The target was fibronectin binding protein A from Bacillota.

Target sequence: MILVGKNNKQNDYLTNKLARNQELWFHVKDLPGSHVVIQSTEPDETSIQEAAMIAAYYSKARLSGSVPVDATLVKNVKKPNGSKPGYVIYDNQTTYFTTPDEDTVLKLREA

Starting minibinder sequence: EEEEEEEEEEALREIVRRAWAVNRRFRRLYRRLRRAGFSEEFFERLHVIKQEYLHDVLDAMDERDAELFDRVTEEFLRLLAEAIEEEQ

The predicted pose of the binder on its target:
Amino acid sequence: MILVGKNNKQNDYLTNKLARNQELWFHVKDLPGSHVVIQSTEPDETSIQEAAMIAAYYSKARLSGSVPVDATLVKNVKKPNGSKPGYVIYDNQTTYFTTPDEDTVLKLREA
Amino acid sequence: EEEEEEEEEEALREIVRRAWAVNRRFRRLYRRLRRAGFSEEFFERLHVIKQEYLHDVLDAMDERDAELFDRVTEEFLRLLAEAIEEEQ
């Protein structure tokens, strides 16, 4: 199951309360965007590609062609002291490049 | 209609590309400052500065406003320089 935060409060709740440490977290590199989590400790490659596409789609870079999306374990994602909801830092990421397709993302959301 | 939409999309793509460059440079600077041994209070200050920049950049992207993007980026860089100078 792929979970997506649609605003800063949802991103904060998803990342800091709901997701488990060994689950995979996705976010577009260097731009604001949705937090995306796969609720599985052993996600297959298809799920990883889908989550990366979803993160790119829910970002301001969705129309930029090849969009870099970072993935890391939730345990590597931290909220600095005094930060607003949804602001995080992270490390140990793998970067995936994706070109989001709206029809594909919307079909995944319906499922 | 389609020309106007393409112009707005190109303006957004330009702002996104420039924001990527600024944020990549910030990431490199951040790592250097971490290795230099600045205090945790300093990095909390940097995160506040970065949060405001990201918010302001979203506003510029929503408006497709490159001049606004330039102004908020200049303020971001000024605040970074000020914070670093005050810690030295």
């Amino acid at each position: 199951m792929i979970l997506v935060g649609k605003n800063n409060k949802q991103n904060d709740y998803l990342t800091n309360k709901l997701a488990r440490n060994q689950e995979l977290w996705f976010h577009v590199k260097d731009l604001p965007g949705s937090h995306v989590v796969i609720q599985s400790t052993e996600p297959d490659e298809t799920s990883i590609q889908e989550a990366a596409m979803i993160a790119a789609y829910y970002s301001k870079a969705r129309l930029s062609g090849s969009v870099p999306v970072d993935a890391t374990l939730v345990k590597n994602v931290k909220k600095p002291n005094g930060s607003k909801p949804g602001y995080v830092i992270y490390d140990n990421q793998t970067t995936y490049f994706t070109t989001p397709d709206e029809d594909t993302v919307l079909k995944l959301r319906e499922a | 209609e389609e020309e106007e939409e393409e112009e707005e999309e190109e303006a957004l793509r330009e702002i996104v590309r420039r924001a990527w460059a600024v944020n990549r440079r910030f990431r490199r600077l951040y790592r250097r400052l971490r290795r230099a041994g600045f205090s945790e209070e300093f990095f909390e200050r940097l995160h506040v500065i970065k949060q405001e920049y990201l918010h302001d950049v979203l506003d510029a992207m929503d408006e497709r406003d490159a001049e606004l993007f330039d102004r908020v980026t200049e303020e971001f860089l000024r605040l970074l320089a000020e914070a670093i100078e005050e810690e030295q």

All structures and binding effects described here were predicted by computation, not measured.

## Mutant 1: D62E

Asp62, on the binder's second helix, formed a salt bridge with target Lys60. With D62E, the design was predicted to be a far poorer binder than the template (the best design so far, here the starting sequence). The mutant could not be placed reliably on the target. Glutamate keeps the charge but adds a carbon, so the bridge may have depended on side-chain length.

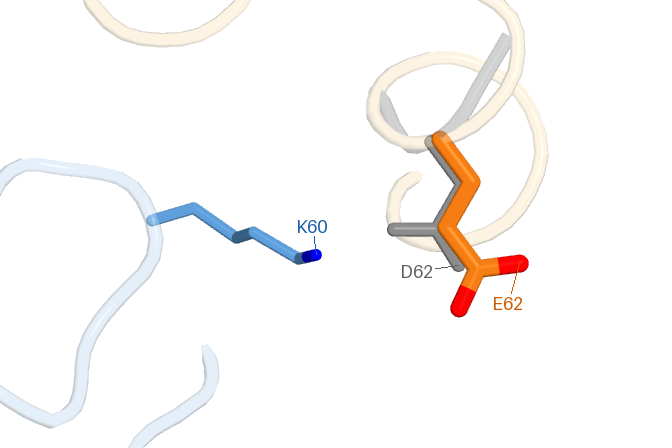
D62E overlaid on the template's pose near target Lys60, with the old side chain gray, the new one orange and the target blue. In every panel, a dashed line is a polar contact in that particular model; a bond that most other predictions lack is treated as absent in the text.

## Mutant 2: R27N+Y30N+M61Q

Binder Arg27 paired with target Asp30, close to the like-charged Lys29. Binder Tyr30 grazed target Ile89, and binder Met61 rested against target Lys60. Predicted affinity after R27N+Y30N+M61Q stood far below the template's. No dependable binding mode emerged. Losing the salt bridge was a plausible cause, but the three effects could not be separated.

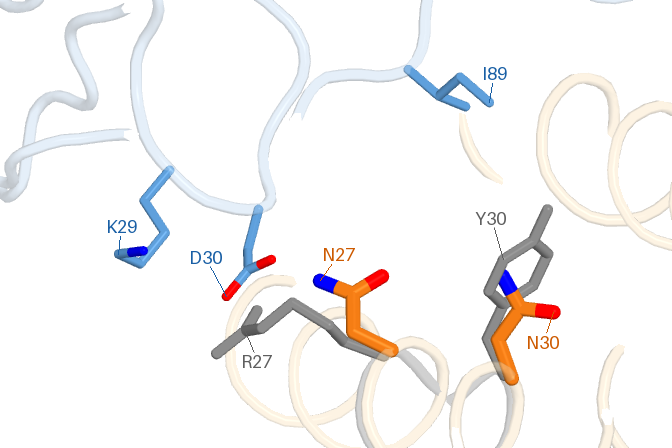
R27N and Y30N overlaid on the template's pose, with target Lys29, Asp30 and Ile89.

## Mutant 3: N23R

Asn23, on the binder's first helix, lay against target Asp30 and hydrogen-bonded to its backbone. With N23R present, the binder's hold was expected to loosen sharply. Its position became uncertain. Although arginine complements aspartate in charge, there was probably too little room for it.

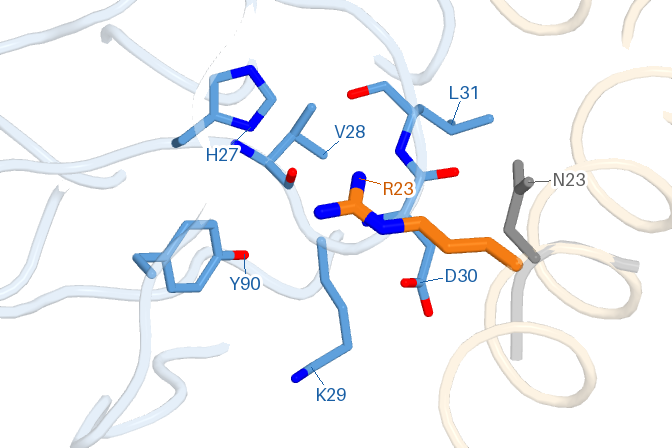
N23R overlaid on the template's pose near target Lys29, Asp30 and Leu31.

## Mutant 4: Q51D

Binder Gln51 touched target Ser83 and Tyr87 and hydrogen-bonded to the backbone of Lys84. When Q51D was introduced, predicted binding held steady, and the template was kept. Aspartate preserved the hydrogen bond and the Tyr87 contact, and both it and binder His55 met target Lys84, while binder Arg64 approached the like-charged target Lys60. Glutamine itself seemed dispensable.

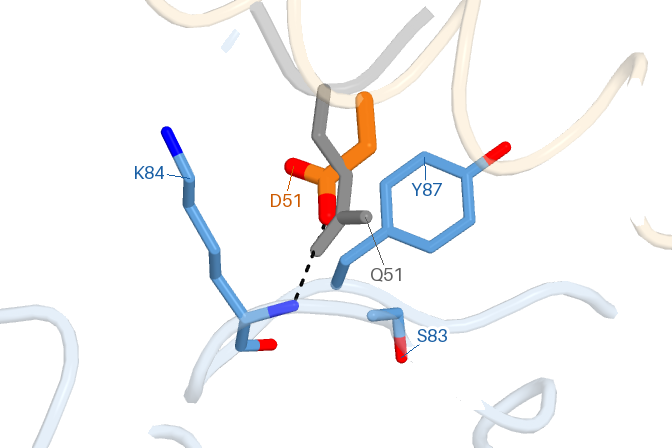
Q51D with target Ser83, Lys84 and Tyr87.

## Mutant 5: E9G+L12A+Y30H

Binder Glu9 leaned on target Leu63, while binder Leu12 and Tyr30 brushed target Lys60 and Ile89, respectively. The E9G+L12A+Y30H change was predicted to hurt binding badly. No convincing complex was found. The smaller residues may have removed packing, and glycine may have weakened the helix, but no single mutation could be blamed.

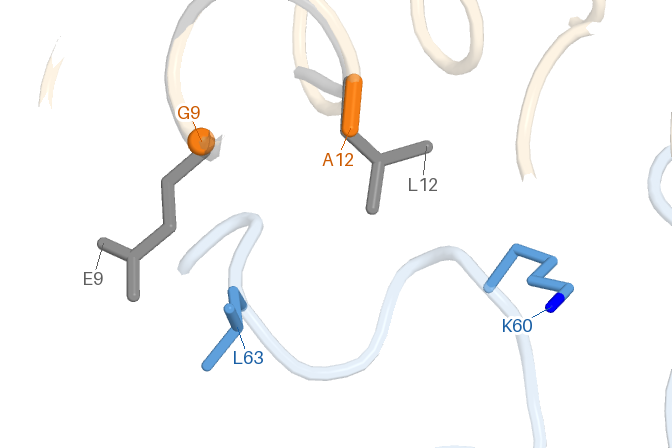
E9G and L12A overlaid on the template's pose, with target Lys60 and Leu63.

## Mutant 6: V16D

Binder Val16 sat against target Ala61. V16D was computed to make a much poorer binder than the template, with no well-defined placement. A charged group pays heavily for giving up water, and the methyl group of alanine probably offered nothing in return.

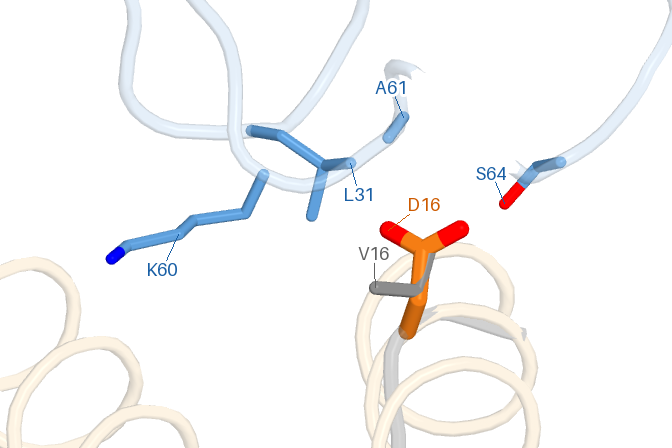
V16D overlaid on the template's pose among target Leu31, Lys60, Ala61 and Ser64.

## Mutant 7: N23G

Binder Asn23 still had its hydrogen bond to the backbone of target Asp30. Modelled affinity after N23G stood above the template's, and this mutant became the template. Gly23 hardly reached Asp30, and binder Trp20 lost its contact with that residue too, so the contacts did not explain the gain. Taken with N23R, the result suggested a tight spot where space mattered more than a hydrogen bond.

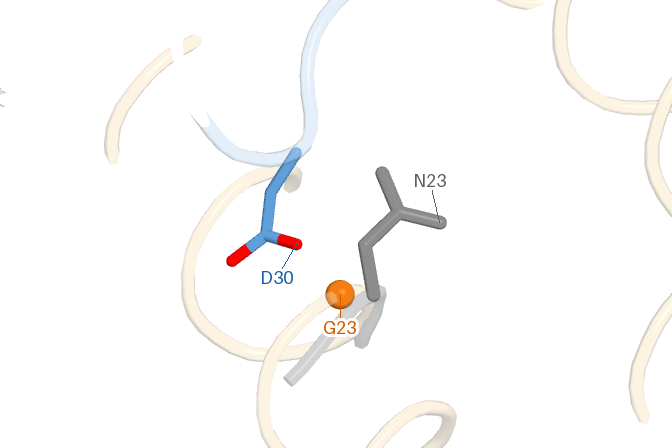
N23G beside target Asp30.

## Mutant 8: V16F

In the new template, binder Val16 remained against target Ala61. With V16F present, the binder's grip was predicted to weaken greatly. The mutant had no trustworthy pose. Phenylalanine is nonpolar but much larger than valine, so together with V16D this pointed to a site suited to a compact hydrophobic residue.

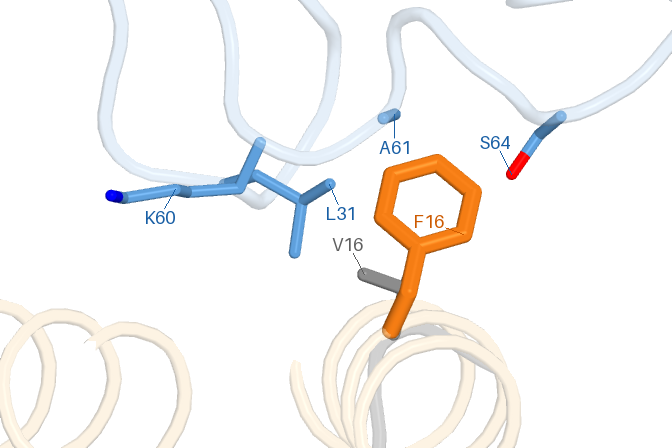
V16F overlaid on the template's pose among target Leu31, Lys60, Ala61 and Ser64.

## Mutant 9: M61F

Binder Met61 touched only target Lys60. When M61F was introduced, predicted binding improved, and the mutation joined N23G in the template. The ring kept Lys60 and reached target Leu31 and Pro32, probably covering more nonpolar surface. Binder Leu12 and Arg13 also engaged target Leu63, while binder Leu54 left target Pro32 and binder Leu58 left target Lys60.

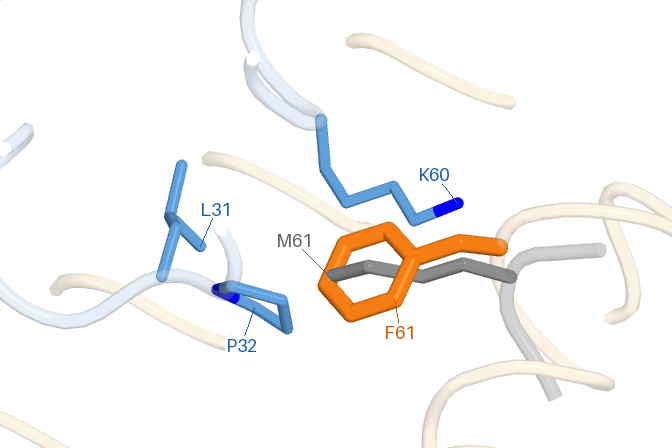
M61F with target Leu31, Pro32 and Lys60.

## Mutant 10: L54M

Binder Leu54 rested on target Tyr87. The L54M change was computed to be neutral for binding and was not kept. Methionine contacted target Leu31 and Pro32 instead, and binder Gln51 lost a hydrogen bond to target Ser83. One nonpolar patch had apparently been traded for another with no net benefit.

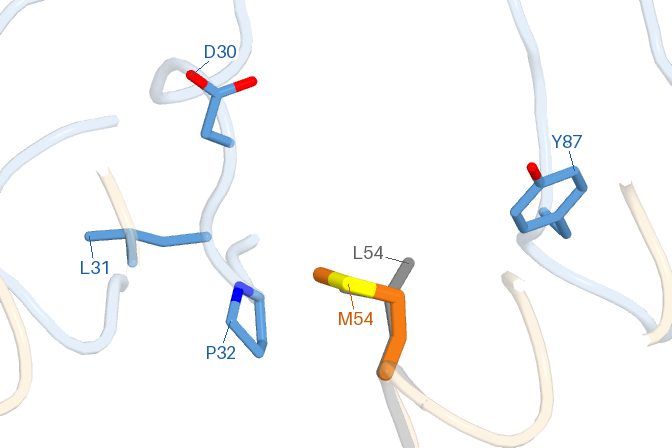
L54M with target Asp30, Leu31, Pro32 and Tyr87.

## Mutant 11: K50R+Q51G+L58E

Binder Lys50 and Gln51 both lay against target Tyr87, with Gln51 also hydrogen-bonded to target Ser83 and the Lys84 backbone. Binder Leu58 touched target Pro32. K50R+Q51G+L58E gave a better predicted binder than the template, and all three mutations were carried forward.

Arg50 stayed on target Tyr87, Gly51 gave up the hydrogen bonds, and Glu58 reached target Lys60 as well as Pro32. Binder Glu52 and His55 settled against target Lys84. An acid near Lys60 or extra room near Lys84 may have helped, though neither was tested alone.

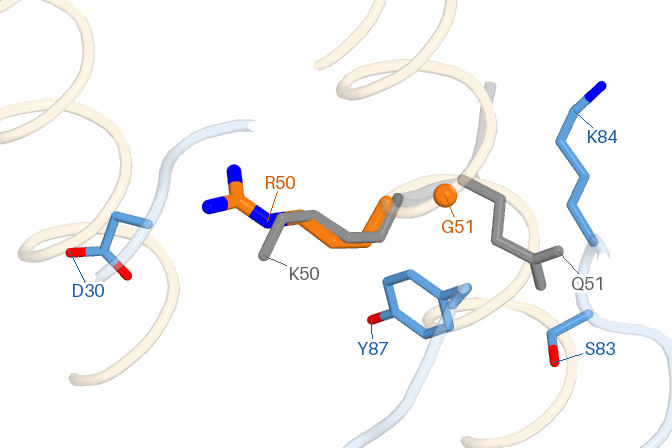
Q51G and K50R with target Asp30, Ser83, Lys84 and Tyr87.

## Mutant 12: R13M

Binder Arg13 hydrogen-bonded to the backbone of target Leu63. Predicted affinity after R13M stood below the template's, so arginine stayed. Methionine lay against target Leu63 and Ser64, and binder Trp20 lost contact with target Val67. The new packing apparently could not make up for that loss and the missing hydrogen bond.

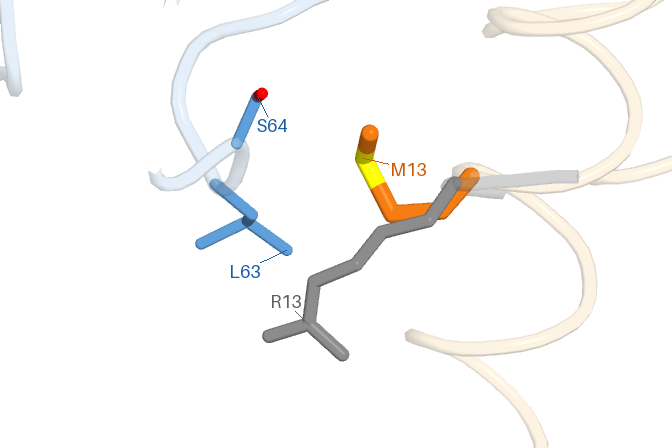
R13M with target Leu63 and Ser64.

## Mutant 13: A19N+E52T+L54V

Binder Ala19 skimmed target Leu31, binder Glu52 formed a salt bridge with target Lys84, and binder Leu54 lay on target Tyr87. With A19N+E52T+L54V present, the binder's hold was expected to loosen greatly, and the template stayed as it was.

Asn19 met target Leu31, but Thr52 and Val54 made only glancing contacts. Binder Leu12 also left target Leu63, and binder Glu44 left target Asn81. The lost charge pair and packing probably outweighed the contacts gained.

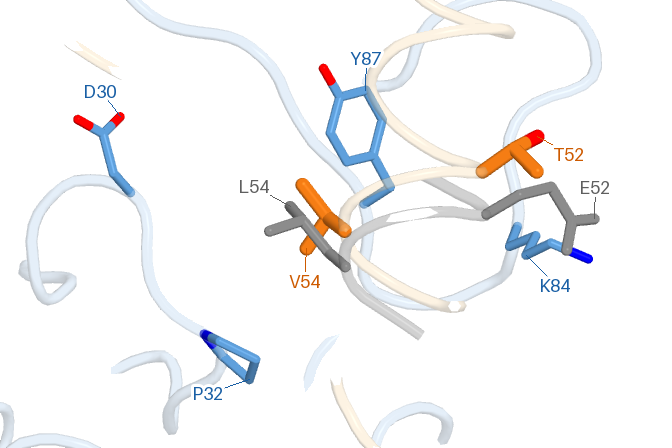
L54V and E52T with target Asp30, Pro32, Lys84 and Tyr87.

## Mutant 14: A19G+E52D+L54Q

Binder Ala19, Glu52 and Leu54 again started beside target Leu31, Lys84 and Tyr87, respectively. When A19G+E52D+L54Q was introduced, modelled binding improved, and this mutant became the template.

Gly19 made little contact, and Asp52 kept the salt bridge. Gln54 hydrogen-bonded to the backbone of target Asp30 and Leu31 while fitting against Leu31, Pro32 and Tyr87. Leucine, methionine and valine side chains cannot form such bonds, which made them a plausible source of the gain, although L54Q was never isolated. Binder Glu44 again left target Asn81, so that contact seemed expendable.

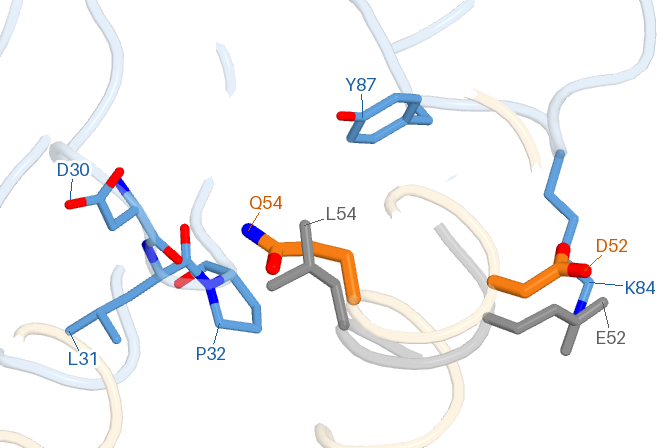
L54Q and E52D with target Asp30, Leu31, Pro32, Lys84 and Tyr87.

## Mutant 15: H47D

Binder His47 contacted target Pro80 and Ile89. The H47D change was predicted to be neutral for binding and was not adopted. Aspartate touched the same residues, suggesting that this site did not need the histidine ring.

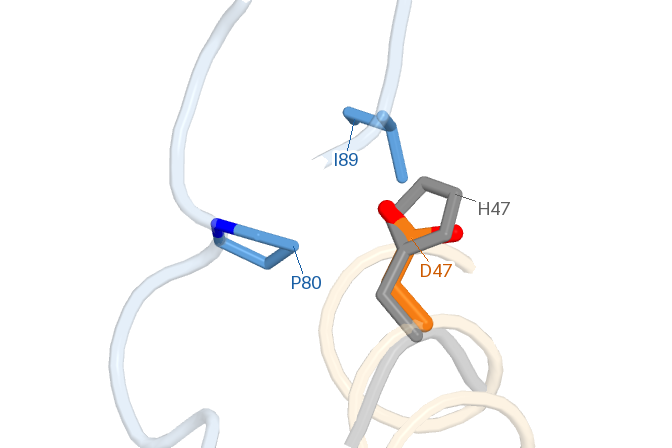
H47D with target Pro80 and Ile89.

## Mutant 16: H55A

Binder His55 lay against target Lys84. With H55A, the design was predicted to be a far poorer binder than the template. Alanine scarcely reached Lys84. Binder Arg50 and Gln54 also lost their hydrogen bonds to the backbone of target Asp30 and Leu31, respectively, although binder Glu44 and His47 regained target Asn81 and Tyr87. Histidine may therefore have helped seat the second helix against both target loops.

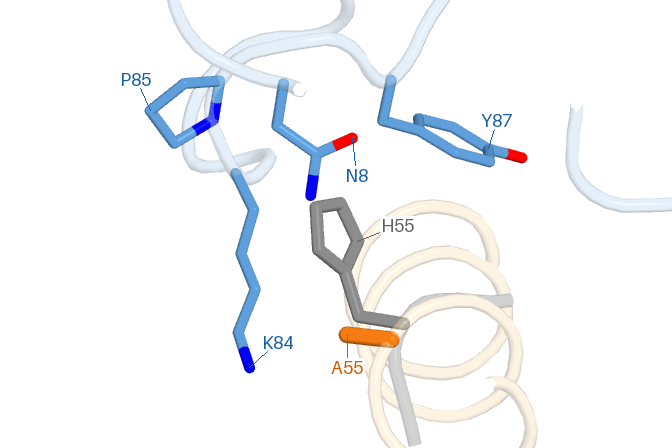
H55A with target Asn8, Lys84, Pro85 and Tyr87.

## What the predictions favored

The best design was mutant 14, carrying A19G+N23G+K50R+Q51G+E52D+L54Q+L58E+M61F. It was predicted to bind far better than the starting design, and its interface was modelled with confidence.

Final sequence: EEEEEEEEEEALREIVRRGWAVGRRFRRLYRRLRRAGFSEEFFERLHVIRGDYQHDVEDAFDERDAELFDRVTEEFLRLLAEAIEEEQ

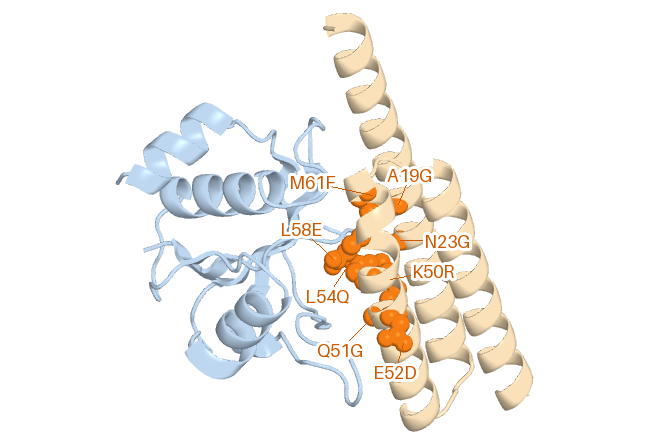
The final complex, with the target pale blue, the binder pale orange and side chains that differ from the start as orange spheres.

On the binder's first helix, the predictions favored compact, nonpolar Val16 against target Ala61, glycine at position 23 beside target Asp30, and a hydrogen-bond donor, Arg13, at the backbone of target Leu63. Binder Trp20 covered target Leu31, Ala61, Val67 and Pro68, and binder Arg27 paired with target Asp30, though neither was tested alone.

On the second helix, they favored aromatic Phe61 over target Leu31 and Pro32, His55 against target Lys84, and the short acid Asp62 at target Lys60. Combined mutations gave less direct support for acids at binder positions 52 and 58, facing those same lysines, and for Arg50 and Gln54 as partners for the target's loop backbone. Binder positions 47 and 51 tolerated substitution.

The predictions argued against an acid or a large ring at binder position 16, a long side chain at 23, losing the donor at 13, trimming His55 to alanine, and lengthening Asp62 even with its charge intact.